The target is a NifU family protein from Bacteroidota.

Target sequence: MPTTLSDTAKREILERVERALDGIRPHLAADGGDVEVVDLTPEGLLKVRWLGNCQSCHMTAITMKAGIEQVILGKVPEVTAVEAVN

Starting minibinder sequence: SHGYFKNPFMSKEDKKELFFFQLYIAMKAIEKAAAKDELIPDEAWEEVENILEDAREEFKDDKRMMRIIKMSKDAYIEFRKEYEKRMAKILNQ

Predicted complex (target, then binder):
């Protein structure tokens, strides 16, 4: 019996995160990129890993992180911030 | 204003998403061309600058957005400097 709301709620939250990310993955895939969900902390920090082949994406890295964060925070209110673990 | 965020039926949150992905697409096109040592037309640089200019006006009261706009502009400026330096070397070889 789950004694924590977090296990079931965490799975449901992460399913919504994945659906939100699916909406932006075509933009990432056009450059051979992707994003992987690593974890969600109890405080609402979503940990992600950037995947892909962009070796010279310094200018766009700030924009991509902020854009993905914007989408997730707008659609999954339980998430309070997004952090890359790379 | 260059009209990037003028749609009156778009929510503020939708305008933020539009900003991020329009800017990303414009910057990525530049990065790909630069990686191939291609000449980048003025219109491509202007597109990035116009998006940032319109965003600065649209989101001027949003501290998070203004910080992100500044960081993006600073990265763009540094990239453009390095690109121009590299292209000057290639043309003078």

All structures and binding effects described here come from computation, and none has been measured.

## Candidate 1: M71→F

The mutation M71→F, in helix 3 of the binder, is computed to be unfavorable relative to the starting design, which remains the parent. The methionine only grazes target I62, and with phenylalanine the model finds no reliable binding geometry. A rigid ring may fit poorly where a flexible chain sat, but so slight a contact does not explain the loss.

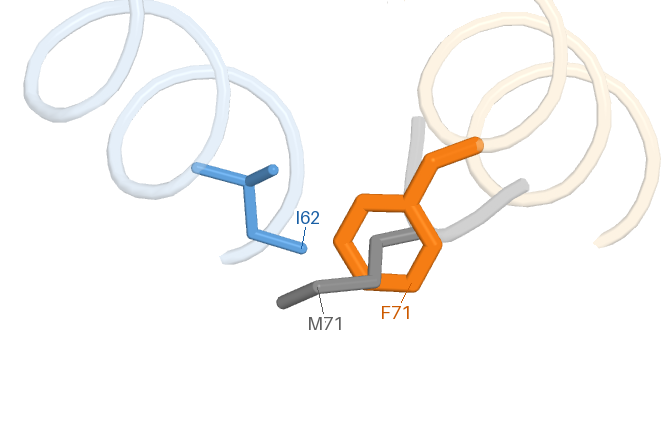
Binder M71→F beside target I62, with the old side chain in gray, the new one in orange and the target in blue. In every panel, a dashed line is a polar contact in that particular model; the text counts only contacts that most of the models share.

## Candidate 2: E31→H and S72→M

With E31→H in helix 1 and S72→M in helix 3, the binder is less likely to bind, by the model. In the parent, E31 lies against target M59 and T60, hydrogen bonding to their backbone and to the T60 side chain, while S72 merely brushes target I62 and T63. The candidate cannot be placed with confidence. Loss of the carboxylate is the likelier cause, although the pair leaves this open. Neither mutation is kept.

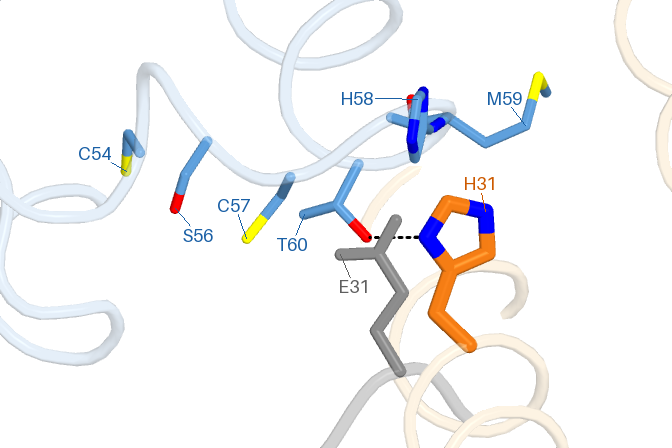
Binder E31→H near target C57, H58, M59 and T60.

## Candidate 3: E17→S

E17→S, in helix 1, leaves the modelled interaction about the same. The glutamate rests against target V71, which the shorter serine hardly reaches. That contact appears to contribute little in this parent, which is retained.

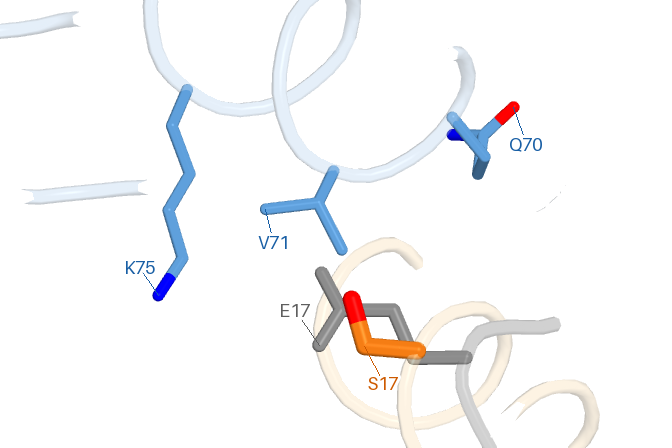
Binder E17→S with target Q70, V71 and K75.

## Candidate 4: F20→R and Y24→V

The helix 1 mutations F20→R and Y24→V are computed to be strongly unfavorable. The parent's F20 covers target A66, G67 and Q70, where small residues leave room for a ring. Its Y24 lies against target T60 and M64 and hydrogen bonds to target D31. No dependable complex emerges for the candidate, probably because a charged chain and a short branched one cannot replace these aromatic surfaces. Their separate costs are unknown, and both are dropped.

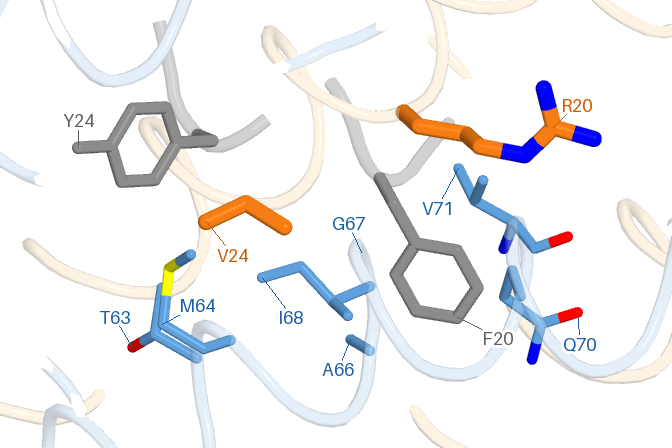
Binder F20→R and Y24→V facing target M64, A66, G67 and Q70.

## Candidate 5: S72→A

S72→A, in helix 3, is computed to be neutral. Serine makes marginal contact with target I62 and T63, and alanine makes no lasting contact at all. The hydroxyl therefore seems dispensable, but removing it brings no gain, and the parent stays.

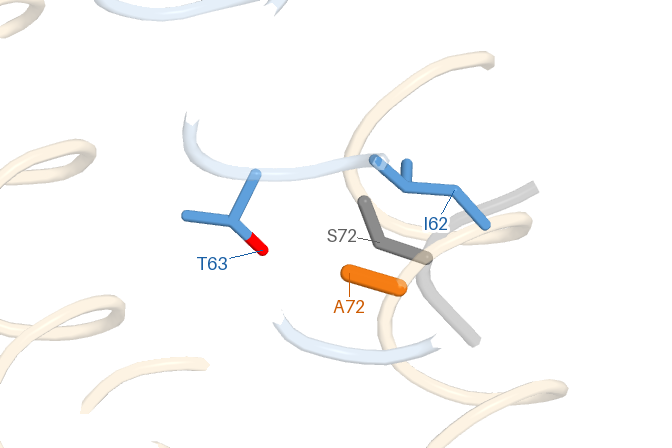
Binder S72→A beside target I62 and T63.

## Candidate 6: L23→Y and F79→H

Combining L23→Y in helix 1 with F79→H in helix 3 makes the modelled interaction weaker. In the parent, L23 meets target T63 and F79 meets target M59; the candidate's placement is uncertain. Tyrosine may be too bulky for the first site, or histidine too polar a partner for methionine at the second. The parent is kept.

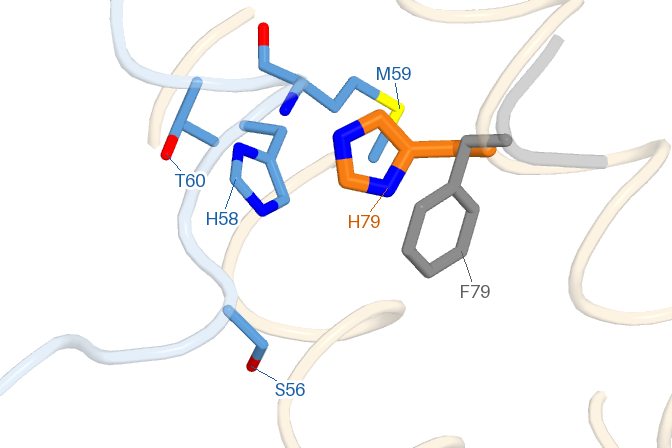
Binder F79→H, laid onto the parent's pose, near target H58, M59 and T60.

## Candidate 7: E31→K

With E31→K in helix 1, the binder is much less likely to bind, by the model. The parent's glutamate hydrogen bonds to target M59 and T60 at the start of a helix, where exposed backbone NH groups generally welcome a negative charge. Lysine reverses that charge and cannot accept such bonds, which plausibly explains why no convincing complex is found. E31 stays.

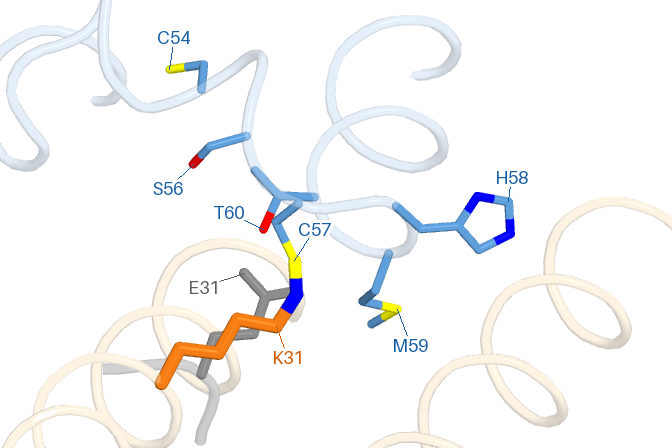
Binder E31→K next to target C57, H58, M59 and T60.

## Candidate 8: K32→H

The helix 1 mutation K32→H makes no appreciable difference to predicted binding. Lysine only skims target D31, and histidine has no persistent partner on the target. The position seems peripheral, and the mutation is not carried forward.

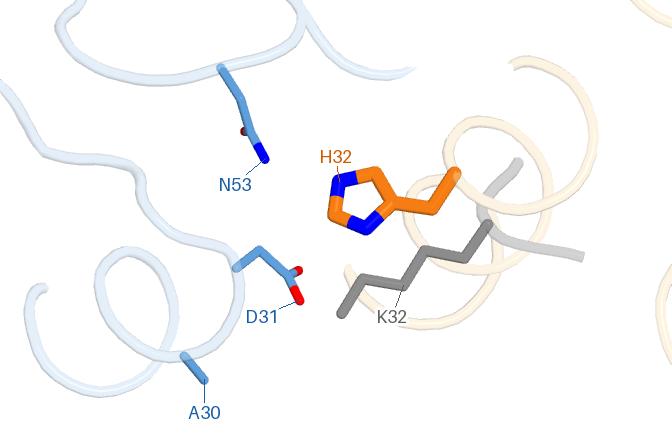
Binder K32→H with target A30, D31 and N53.

## Candidate 9: Y24→E and K32→R

When helix 1 carries Y24→E and K32→R, the modelled interaction gets much weaker. The candidate has no well-defined bound position. Glutamate removes the ring that lay against target T60 and M64, and would put a negative charge near target D31. Since binder K32 scarcely reaches D31 and tolerates histidine, Y24→E is the more plausible cause, though it is not tested alone. The parent stands.

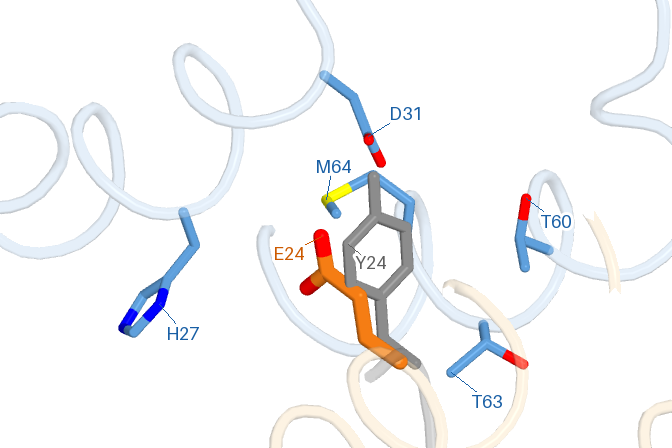
Binder Y24→E, overlaid on the parent's pose, among target H27, D31, T60 and M64.

## Candidate 10: L23→F and R64→K

Together, L23→F in helix 1 and R64→K in helix 3 are computed to be highly unfavorable. The parent's L23 contacts target T63, while its R64 forms a salt bridge with target E69 and a hydrogen bond with target Q70. The candidate cannot be reliably positioned. Lysine keeps the charge but lacks arginine's reach and broad hydrogen-bonding group, and an aromatic ring may again crowd position 23. Either could be responsible, and neither is adopted.

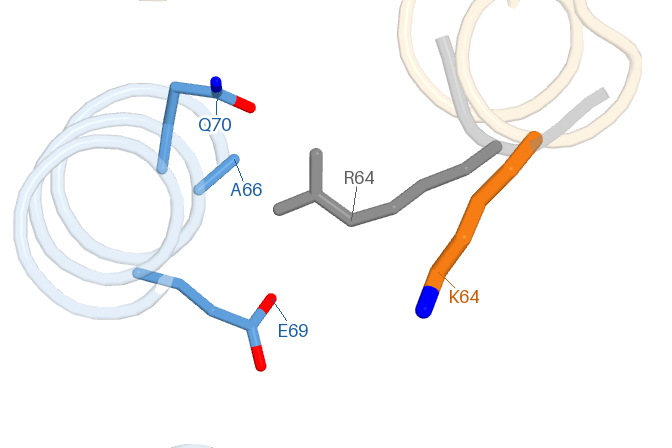
Binder R64→K, set on the parent's pose, near target A66, E69 and Q70.

## Candidate 11: F21→I and S72→L

With F21→I in helix 1 and S72→L in helix 3, the modelled interaction gets much stronger. Binder F21 only brushes target H27, whereas I21 nestles against both I24 and H27. Likewise, L72 settles against target M59, I62 and T63, where serine hardly reached the last two. Branched aliphatic chains seem to fit these underused patches, although the gain cannot be assigned to either one.

Other contacts shift too. Binder E17 gains contact with target I24 and a salt bridge to target K75. Binder R64 now leans on target Q70 and gives up its salt bridge to E69, while binder E13 and K16 lose their contacts with Q70. This candidate becomes the parent.

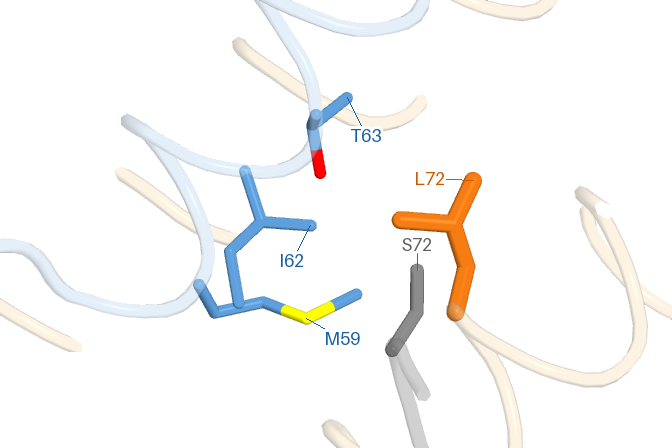
Binder S72→L with target M59, I62 and T63.

## Candidate 12: Y24→K and E31→T

Y24→K and E31→T, both in helix 1, make the binder far less likely to bind than the new parent, by the model. In that parent, Y24 lies among target H27, T60 and M64, hydrogen bonding to D31 and the H27 backbone. Binder E31 hydrogen bonds to the backbone of target H58, M59 and T60 and to the T60 side chain. The candidate yields no trustworthy complex. Lysine might pair with target D31 but lacks the ring, and threonine is probably too short to replace glutamate. Both mutations are discarded.

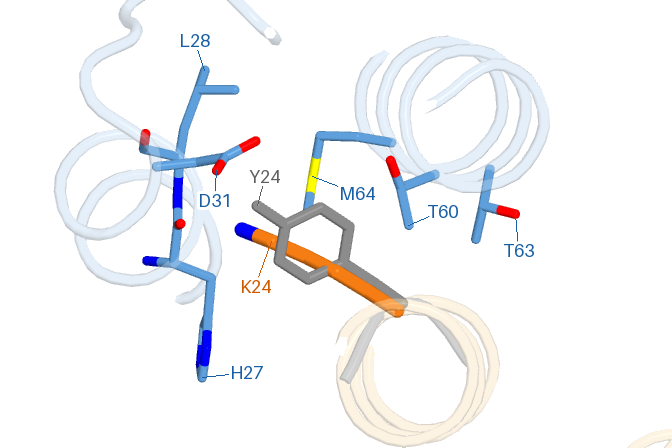
Binder Y24→K, superimposed on the parent's pose, among target H27, D31, T60 and M64.

## Candidate 13: I68→Y

I68→Y, in helix 3 of the binder, is computed to be favorable. Isoleucine contacts target Q70; tyrosine keeps that contact, extends over target A66 and hydrogen bonds to target E69. A ring with a polar tip appears well matched to a small nonpolar patch bordered by a carboxylate. Binder K16 and M65 also come against target Q70, while binder R64 shifts its packing from Q70 to target L73. The candidate is the new parent.

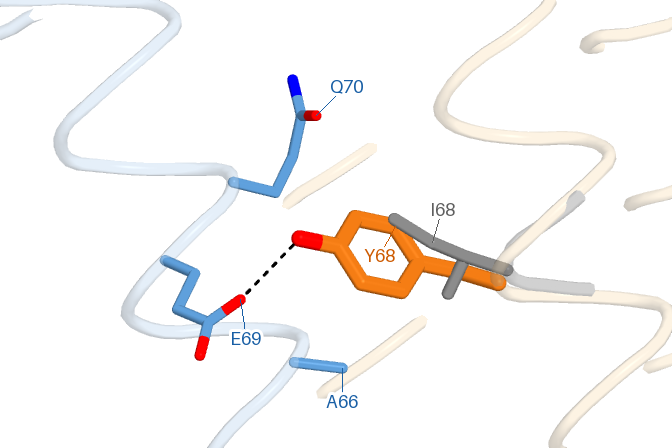
Binder I68→Y with target A66, E69 and Q70.

## Candidate 14: M27→H and K28→L

The helix 1 pair M27→H and K28→L makes the modelled interaction much weaker. Binder H27 still contacts target M59 and adds a hydrogen bond to the backbone of target T60. Binder L28 touches target D31 but cannot preserve lysine's salt bridge to it. Meanwhile, binder F20 leaves target A66 and Q70 for target I24, L28 and I68. The lost charge pair and the altered seating may both outweigh the new hydrogen bond. The parent is retained.

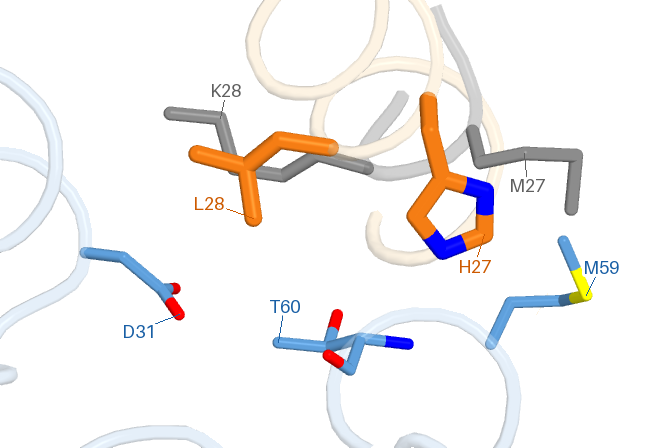
Binder M27→H and K28→L beside target D31, M59 and T60.

## Candidate 15: M27→H

On its own, M27→H is computed to be strongly unfavorable. Histidine stays against target M59, but binder L23 loses target T63, and binder F20 again leaves target A66 and Q70, now for target I24 and M64. Binder E17 picks up target G23. A rigid, polar ring in place of flexible methionine seems to disturb the seating of helix 1. This mutation is enough for a large loss, so the cost of K28→L remains unknown. The parent keeps M27.

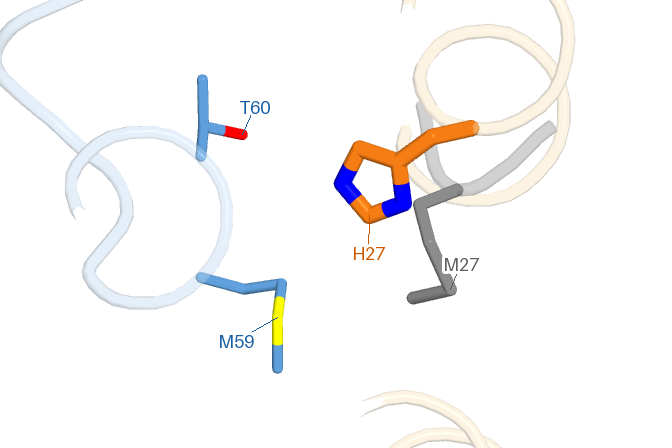
Binder M27→H beside target M59 and T60.

## Candidate 16: R80→K

R80→K, in helix 3, leaves the binder about as likely to bind, by the model. Neither side chain holds a contact with the target, consistent with a conservative exchange outside the interface. The parent is unchanged.

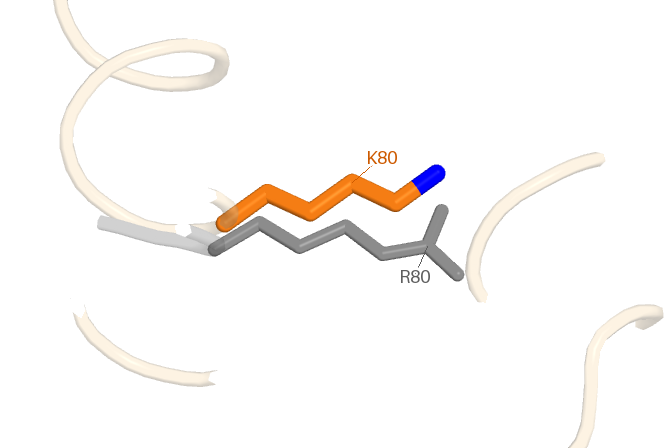
Binder R80→K, with no target residue close enough to be drawn.

## Candidate 17: F20→E and L72→E

With F20→E in helix 1 and L72→E in helix 3, the modelled interaction gets far weaker. The parent's F20 covers target A66, G67 and Q70, and its L72 rests on target I62 and T63. The model settles on no clear arrangement for the candidate. Burying a carboxylate at either largely nonpolar site would probably be costly, though the two effects are not separated. Neither mutation is kept.

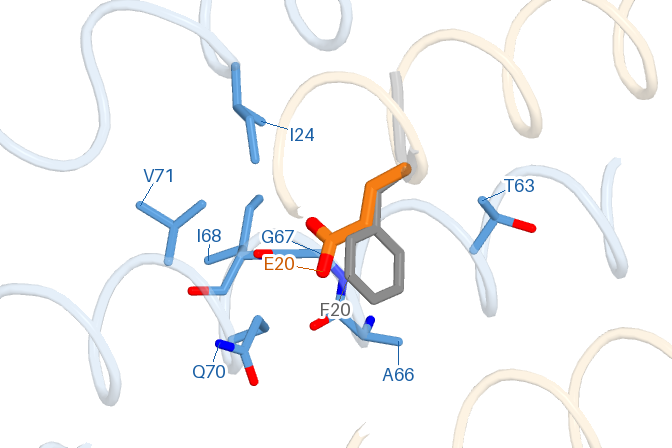
Binder F20→E, placed on the parent's pose, facing target A66, G67 and Q70.

## What the predictions favor

The best design overall is candidate 13, which carries F21→I, I68→Y and S72→L. By the model, it is far more likely to bind than the starting design, and its interface is predicted with confidence.

Final sequence: SHGYFKNPFMSKEDKKELFFIQLYIAMKAIEKAAAKDELIPDEAWEEVENILEDAREEFKDDKRMMRYIKMLKDAYIEFRKEYEKRMAKILNQ

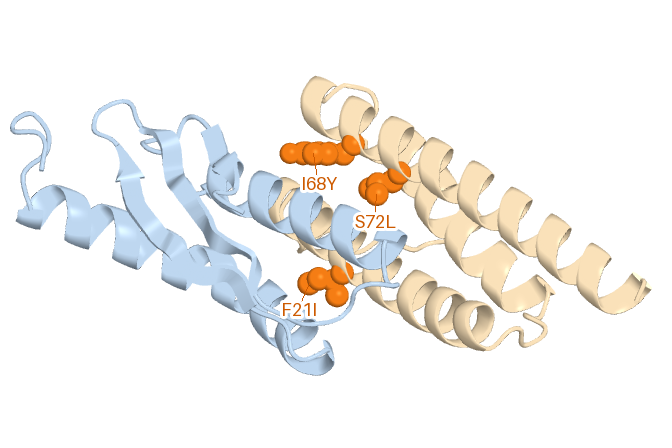
The whole final complex, with the target in pale blue, the binder in pale orange and the side chains from F21→I, I68→Y and S72→L as orange spheres.

The predictions favor a largely hydrophobic face on binder helices 1 and 3, with polar groups where the target offers partners. Single mutations give the clearest support to glutamate at binder position 31, facing the backbone of target H58 to T60; flexible methionine at 27, against target M59; and tyrosine at 68, spanning target A66, E69 and Q70. Branched aliphatic residues at 21 and 72 are favored as a pair, the first meeting target I24 and H27 and the second target I62 and T63.

With less certainty, because the evidence comes from double mutations, the predictions also favor keeping the binder's aromatic F20 over target A66 and G67, its Y24 within hydrogen-bonding reach of target D31, and its nonpolar L23 and F79 against target T63 and M59. Binder positions 32 and 80 tolerate the substitutions tried singly. So does 17 in the starting design, before it acquires its salt bridge to target K75.

The changes to avoid, by the model, are charge reversal at binder position 31, histidine at 27 and phenylalanine at 71. Charged side chains at 20, 24 or 72 and aromatic rings at 23 are also suspect, since every candidate carrying one is computed to be unfavorable.